Q: What surface of the target does this binder cover?

A: It covers a patch of strands and adjoining loops on PqqD, the peptide chaperone of pyrroloquinoline quinone biosynthesis, from Pseudomonadota. The patch presents several arginines, a histidine, two prolines and a couple of acidic side chains.

Q: The target sequence is: MKNTSVTLHSVPRLKPHMRLRLDKVRNVWSIQAPEKMFVLDAPSHAIASRCTGETTVERIVEELHSIFSGADRDTIAEDVISQLQDFVDKGVVEI

The starting design, a 91-residue minibinder, is: QEVILEYEPEENVVEVDAAGPVKDENGIVTVYVYVFYIDKNGEEKRKYAEIKIKDGEVISVRISDKKAMDLKVEVDGDIITVYIEFINLNQ

In silico complex, binder last:
């Protein structure tokens, strides 16, 4: 089994059958996949919403660091890469 | 290609969305249709359908809940038209 590793140079994109959707009744974000969905917390949503195929992981880290200003940049980078790797492994994001 | 969704308004339906079309290595084009609605308990729920097309012909339509809705699909060149009939979303 071979997995593609997420790096700072990767340009992640939600796969074309995926939809990012807010459940307005519960006020909860999710990634809608064909046969299941993945509930997102605030950091995961911030990452997923930036998986547009137009933004490098490094740029995503910079943007999230500006938003989560109390957190160390290297910690944010590790968390972003880890979350993106999870999305890639689950078949939700492509790089 | 372009996906067009045709359906009669349904009060409890919040959104109908199409994802795709995406062609795989075998030339099969897949479209998913998601229907988001409010059930009788006031909670948002989802039904979906999967449409597969090869060489301009619809080869399958799989509906998550055939008691809730039905789909008819037409392909005309680059345009895929999905007609959705809502039967009973709150059965």
């Amino acid at each position: 089994m071979k997995n593609t590793s997420v790096t700072l140079h990767s340009v992640p994109r939600l796969k074309p059958h995926m939809r990012l959707r807010l459940d307005k009744v519960r006020n909860v974000w999710s990634i809608q996949a064909p046969e299941k969905m993945f509930v997102l917390d605030a950091p995961s949503h911030a990452i997923a919403s930036r998986c547009t195929g137009e933004t490098t992981v490094e740029r995503i880290v910079e943007e999230l660091h500006s938003i989560f200003s109390g957190a160390d940049r290297d910690t944010i980078a590790e968390d972003v890469i880890s979350q993106l790797q999870d999305f890639v492994d689950k078949g939700v994001v492509e790089i | 290609q372009e996906v067009i969704l045709e359906y009669e308004p349904e009060e409890n339906v919040v959104e109908v969305d199409a994802a795709g079309p995406v062609k795989d290595e075998n030339g099969i084009v897949t479209v998913y249709v998601y229907v988001f609605y409010i059930d009788k308990n006031g909670e948002e729920k989802r039904k979906y359908a999967e449409i597969k097309i090869k060489d301009g012909e619809v080869i399958s339509v799989r509906i998550s809940d055939k008691k809730a809705m039905d789909l008819k699909v037409e392909v005309d060149g680059d345009i895929i038209t999905v007609y959705i009939e809502f039967i009973n979303l709150n059965q």

How should I read the comparisons?

A: Every structure and binding outcome here comes from prediction, and none from measurement. Each step makes one or more substitutions in the best design so far, the incumbent, and is judged against it. Substitutions always refer to the binder.

Q: Could Y48H weaken the interaction with the target?

A: Unlikely; it is predicted to strengthen it. On binder strand 5, Y48 simply rests against the target's E35, whereas H48 forms a hydrogen bond to it. A compact polar ring may be a better partner for that carboxylate. Y48H joins the incumbent.

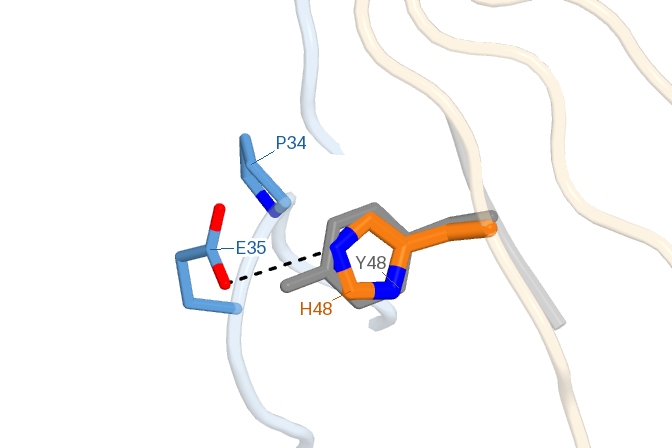
Y48H beside target P34 and E35, with the old side chain gray, the new one orange and target residues blue. Dashes in these pictures mark polar contacts in a single prediction; the discussion ignores those that don't recur across predictions.

Q: Does E44Y favor binding or disfavor it?

A: It strongly disfavors it, by prediction. E44, also on strand 5, forms a salt bridge with target R21 while lying against the like-charged target D23. Tyrosine finds no well-defined position there. Losing the charge that pairs with the arginine, or adding bulk, probably outweighs any relief from repulsion. E44 stays.

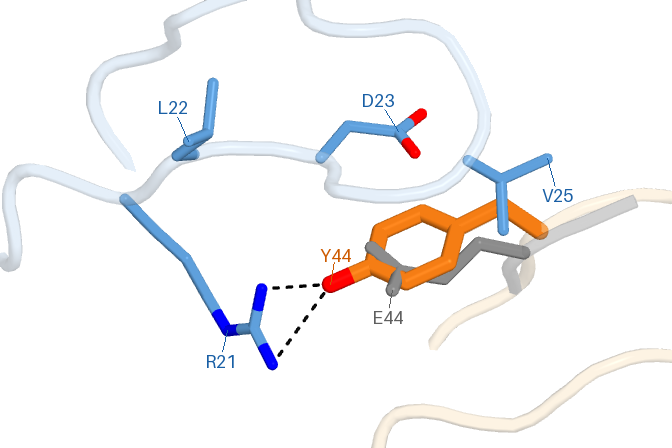
E44Y with target R21, L22, D23 and V25.

Q: Claim: the G20E variant is a better binder than the incumbent. Agree or disagree?

A: Disagree; it is predicted to bind far worse. G20 sits in a binder loop and only grazes target P16 and H17. Glutamate leans on that proline and gains a salt bridge with target R13, but the backbone hydrogen bond from binder A18 to target R19 disappears. The new ion pair apparently cannot pay for the disturbance, and the substitution is dropped.

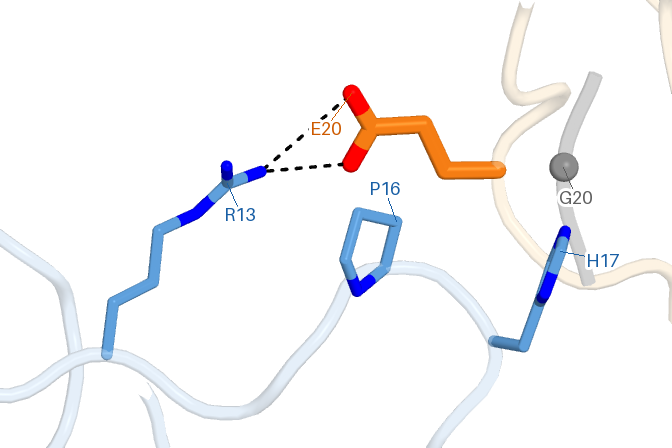
G20E with target R13, P16 and H17.

Q: True or false: compared with the incumbent, G20Q changes binding very little.

A: False; predicted binding deteriorates sharply. Glutamine makes the same glancing contact with target P16 and H17 as glycine, yet binder A18 again loses its backbone bond to target R19. Since glutamine is neutral, charge alone is unlikely to be the trouble here. Glycine remains.

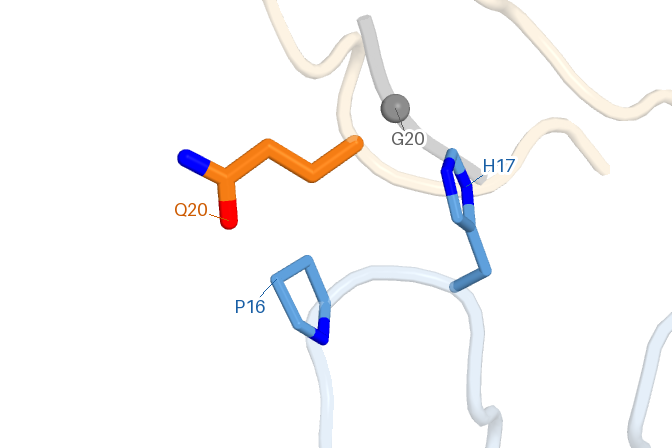
G20Q with target P16 and H17.

Q: If the incumbent acquires Y34F, which direction does binding move?

A: Downward, the prediction says. Y34, on strand 4, lies against target R19, A33 and P34 and hydrogen bonds to the backbone of target H17. Phenylalanine keeps the packing but has no hydroxyl to make that bond, which likely accounts for the decline. The incumbent keeps Y34.

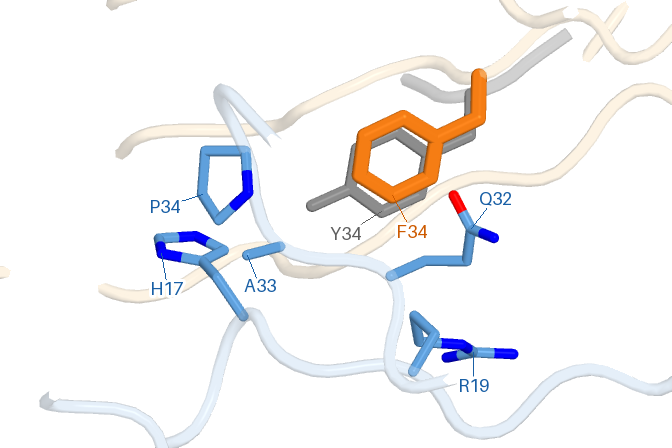
Y34F with target H17, R19, Q32, A33 and P34.

Q: What do V22E and H48F together do to the strength of the complex?

A: They are predicted to weaken it greatly. On strand 3, E22 still meets target P16 and H17 as valine does, but puts a charge against their rings. F48 touches target E35 without histidine's hydrogen bond. Either substitution could hurt, and their shares cannot be separated. Neither is kept.

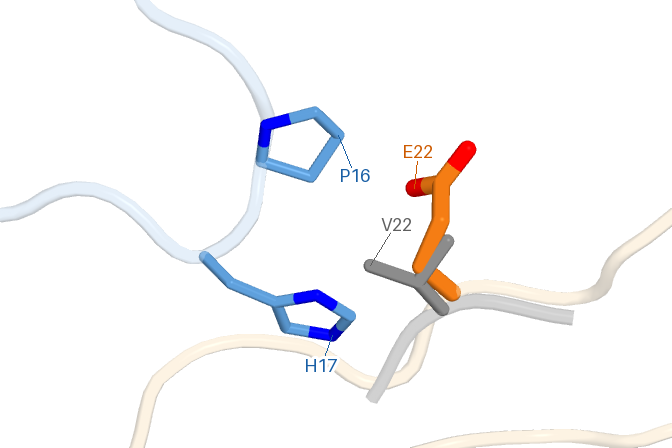
V22E with target P16 and H17.

Q: Could D17S weaken the interaction?

A: Yes, it is expected to weaken it severely. Binder D17, on strand 2, forms a salt bridge with target R19, which serine scarcely reaches. Binder Y34 also loses its packing against target R19 and A33. The aspartate may therefore both balance the arginine's charge and hold it in place for the tyrosine. D17 stays.

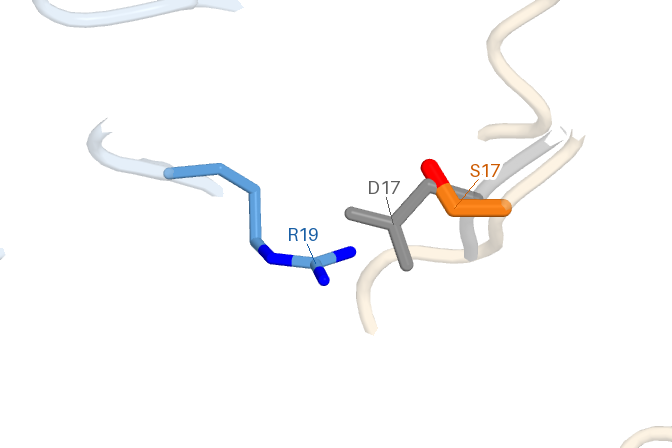
D17S with target R19.

Q: Does V22I favor binding or disfavor it?

A: It heavily disfavors it in the model. Isoleucine sits against target P16 and H17 just as valine does, and binder H48 even gains a hydrogen bond to the backbone of target P34. These contacts do not explain the loss, though the site may have little room for an extra carbon. Valine is retained.

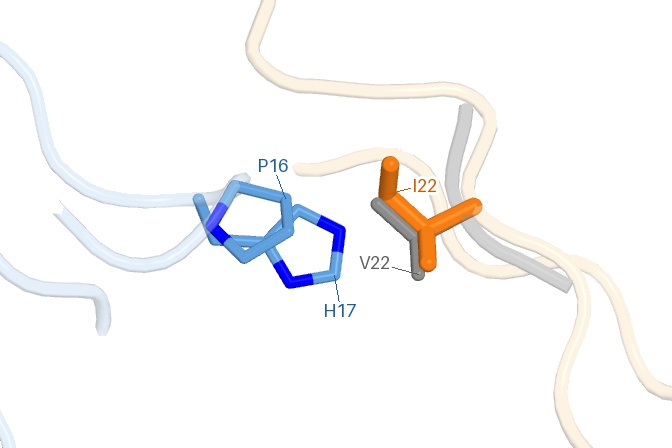
V22I with target P16 and H17.

Q: Claim: the G20S variant binds better than the incumbent. Agree or disagree?

A: Disagree; its computed binding is far worse. Serine, like glycine, just brushes target P16 and H17, but binder A18 once more loses its backbone bond to target R19. Since even a small side chain does this, the loop probably needs a backbone shape that glycine adopts most easily. G20 stays.

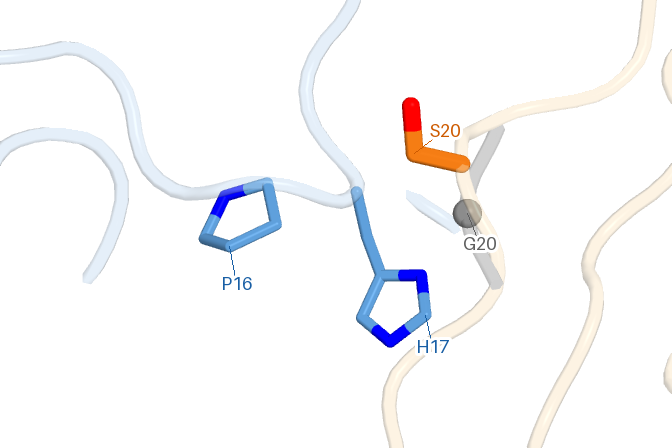
G20S with target P16 and H17.

Q: True or false: Y32A changes the incumbent's binding very little.

A: False; modelled binding falls steeply. The ring of Y32, on strand 4, lies against both target H17 and P34, linking two loops of the target. Alanine has no reliably placed contact and is presumably too short to span them. The substitution is discarded.

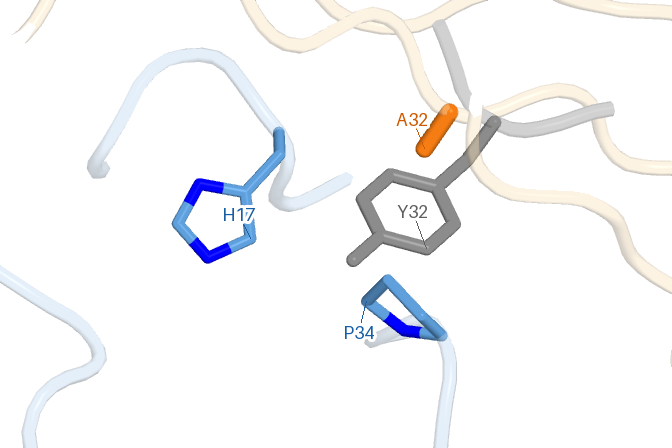
Y32A with target H17 and P34.

Q: Suppose the incumbent acquires R62K and N90L. Which way does binding move?

A: Probably nowhere; the prediction stays about flat. R62, on strand 6, forms a salt bridge with target E35, while lysine makes no lasting contact. Binder position 90, in a loop, has no stable contact with the target as either residue. The salt bridge seems dispensable, although opposing effects could be cancelling. The incumbent is unchanged.

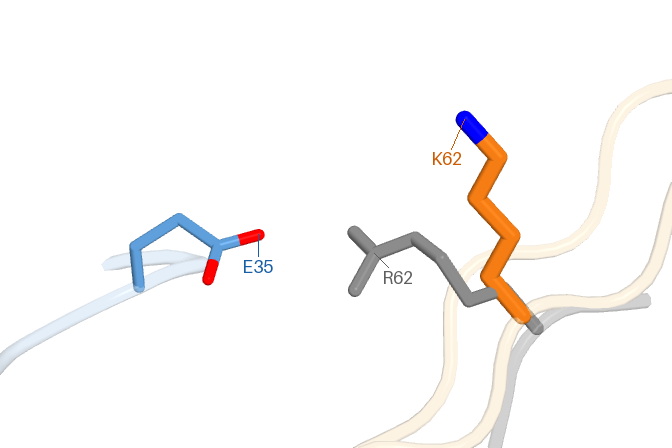
R62K with target E35.

Q: What do E43D and E44D together do to the strength of the complex?

A: They strengthen it, by prediction. Both strand 5 acids become one carbon shorter and keep their partners: D43 pairs with target R26, and D44 pairs with target R21 while still lying against target D23. The unchanged contacts do not explain the gain. Shorter side chains may give up less freedom on forming salt bridges, but neither substitution can be credited alone. Both join H48 in the incumbent.

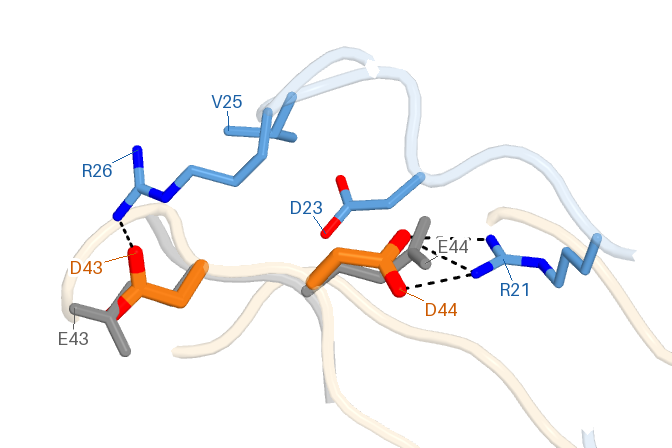
E43D and E44D with target R21, D23, V25 and R26.

Q: Could R46H weaken the interaction?

A: Yes, a large weakening is predicted. From strand 5, R46 hydrogen bonds to target Q32 and to the backbone of target A33 and P34. Histidine merely rests on that glutamine, and binder T30 loses its backbone hydrogen bond to target H17. Binder Y34 and H48 gain some packing, but it apparently cannot replace arginine's reach and multiple donors. R46 stays.

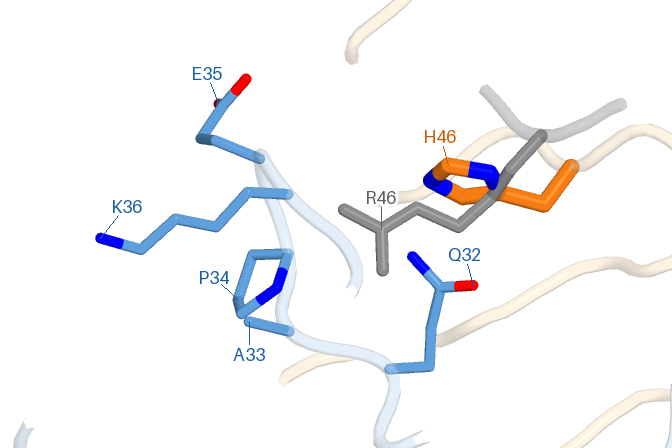
R46H with target Q32, A33, P34, E35 and K36.

Q: Does H48Y, a return to the starting residue, favor binding or disfavor it?

A: It is predicted to disfavor it. In the present incumbent, H48 hydrogen bonds to both target E35 and the backbone of target P34. Tyrosine trades these bonds for simple packing against the glutamate. This agrees with the first step, and H48 is kept.

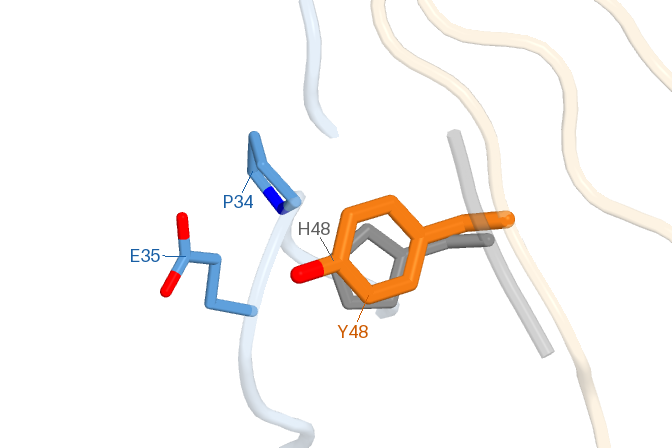
H48Y with target P34 and E35.

Q: Claim: the Y32S variant is a better binder than the incumbent. Agree or disagree?

A: Disagree; it is expected to bind far worse. Serine gains a hydrogen bond to target H17 but gives up the ring's packing against target H17 and P34, and binder T30 loses its backbone bond to that histidine. Extra packing by binder Y34 and H48 does not rescue it. Together with Y32A, this suggests that the broad ring is what matters. Y32 remains.

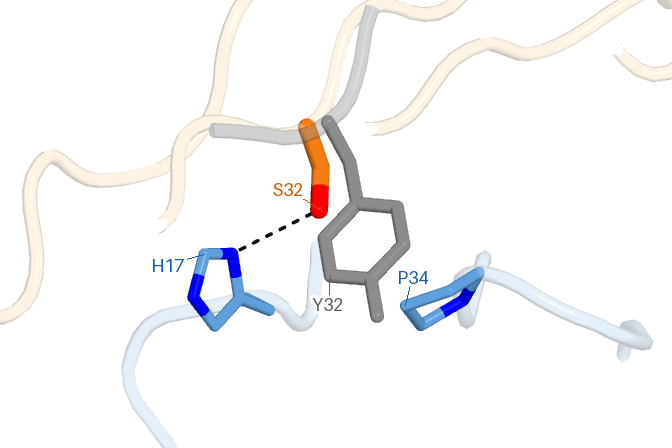
Y32S with target H17 and P34.

Q: True or false: compared with the incumbent, H48K changes binding very little.

A: False; computed binding deteriorates. Lysine keeps the hydrogen bond to the backbone of target P34, lies against that proline and forms a salt bridge with target E35. Those contacts look favorable and leave the result largely unexplained. Lysine's flexibility may carry a cost, as may the lost contact between binder Y34 and target A33. Histidine stays.

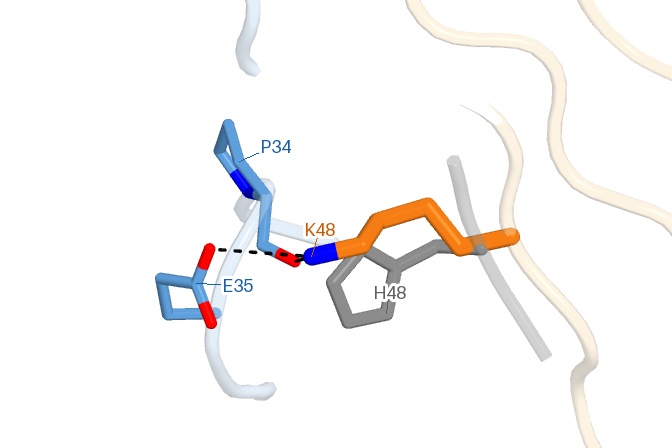
H48K with target P34 and E35.

Q: If the incumbent acquires A18N, where does binding go?

A: Downward, according to the model. On strand 2, N18 preserves alanine's backbone hydrogen bond to target R19, but binder Y34 loses contact with target R19 and A33. The larger polar side chain may act indirectly, by shifting how the two surfaces meet. A18 is retained.

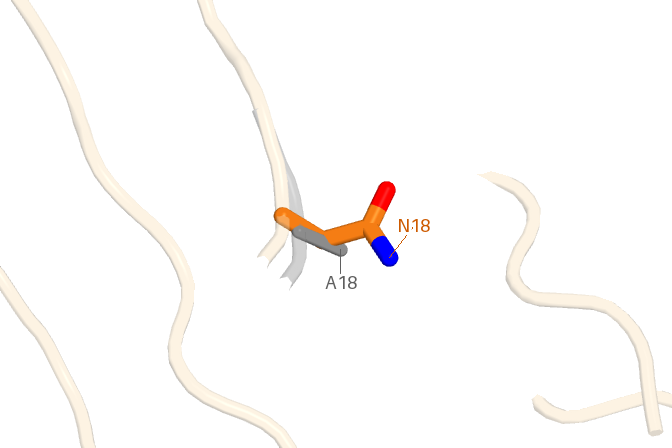
A18N, with no target residue close enough to be drawn.

Q: Which design comes out best overall?

A: The one carrying Y48H, E43D and E44D. It is predicted to bind far better than the starting design, and its interface is modelled with confidence.

Its sequence is: QEVILEYEPEENVVEVDAAGPVKDENGIVTVYVYVFYIDKNGDDKRKHAEIKIKDGEVISVRISDKKAMDLKVEVDGDIITVYIEFINLNQ

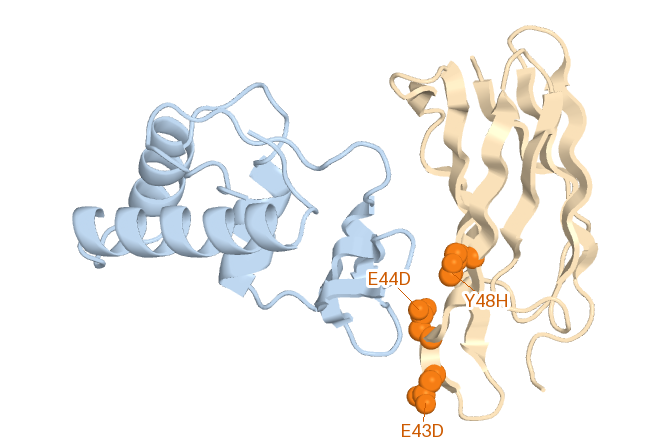
The whole final complex, with the target pale blue, the binder pale orange and the side chains changed by E43D, E44D and Y48H as orange spheres.

Q: What does this target want from a binder?

A: The predictions favor acids facing the target's arginines: binder D17 for target R19, binder E15 and D44 for target R21, and binder D43 for target R26. At binder positions 43 and 44, a pair of aspartates is preferred to a pair of glutamates.

Around target H17 and P34, they favor the binder's two tyrosines, Y32 apparently for its ring and Y34 for its hydroxyl as well. Along the target stretch from Q32 to E35, they favor hydrogen bonds from a long arginine at binder position 46 and a compact histidine at 48. Near target P16 through R19, they favor keeping the binder's small A18, G20 and V22, with the glycine seeming to protect the neighboring backbone hydrogen bond.

They argue against adding a side chain at binder position 20, enlarging 18 or 22, shrinking 32 or 46, removing the acid at 17 or 44, or replacing the histidine at 48. A new salt bridge is not enough on its own: both G20E and H48K gain one, and both are predicted to bind worse.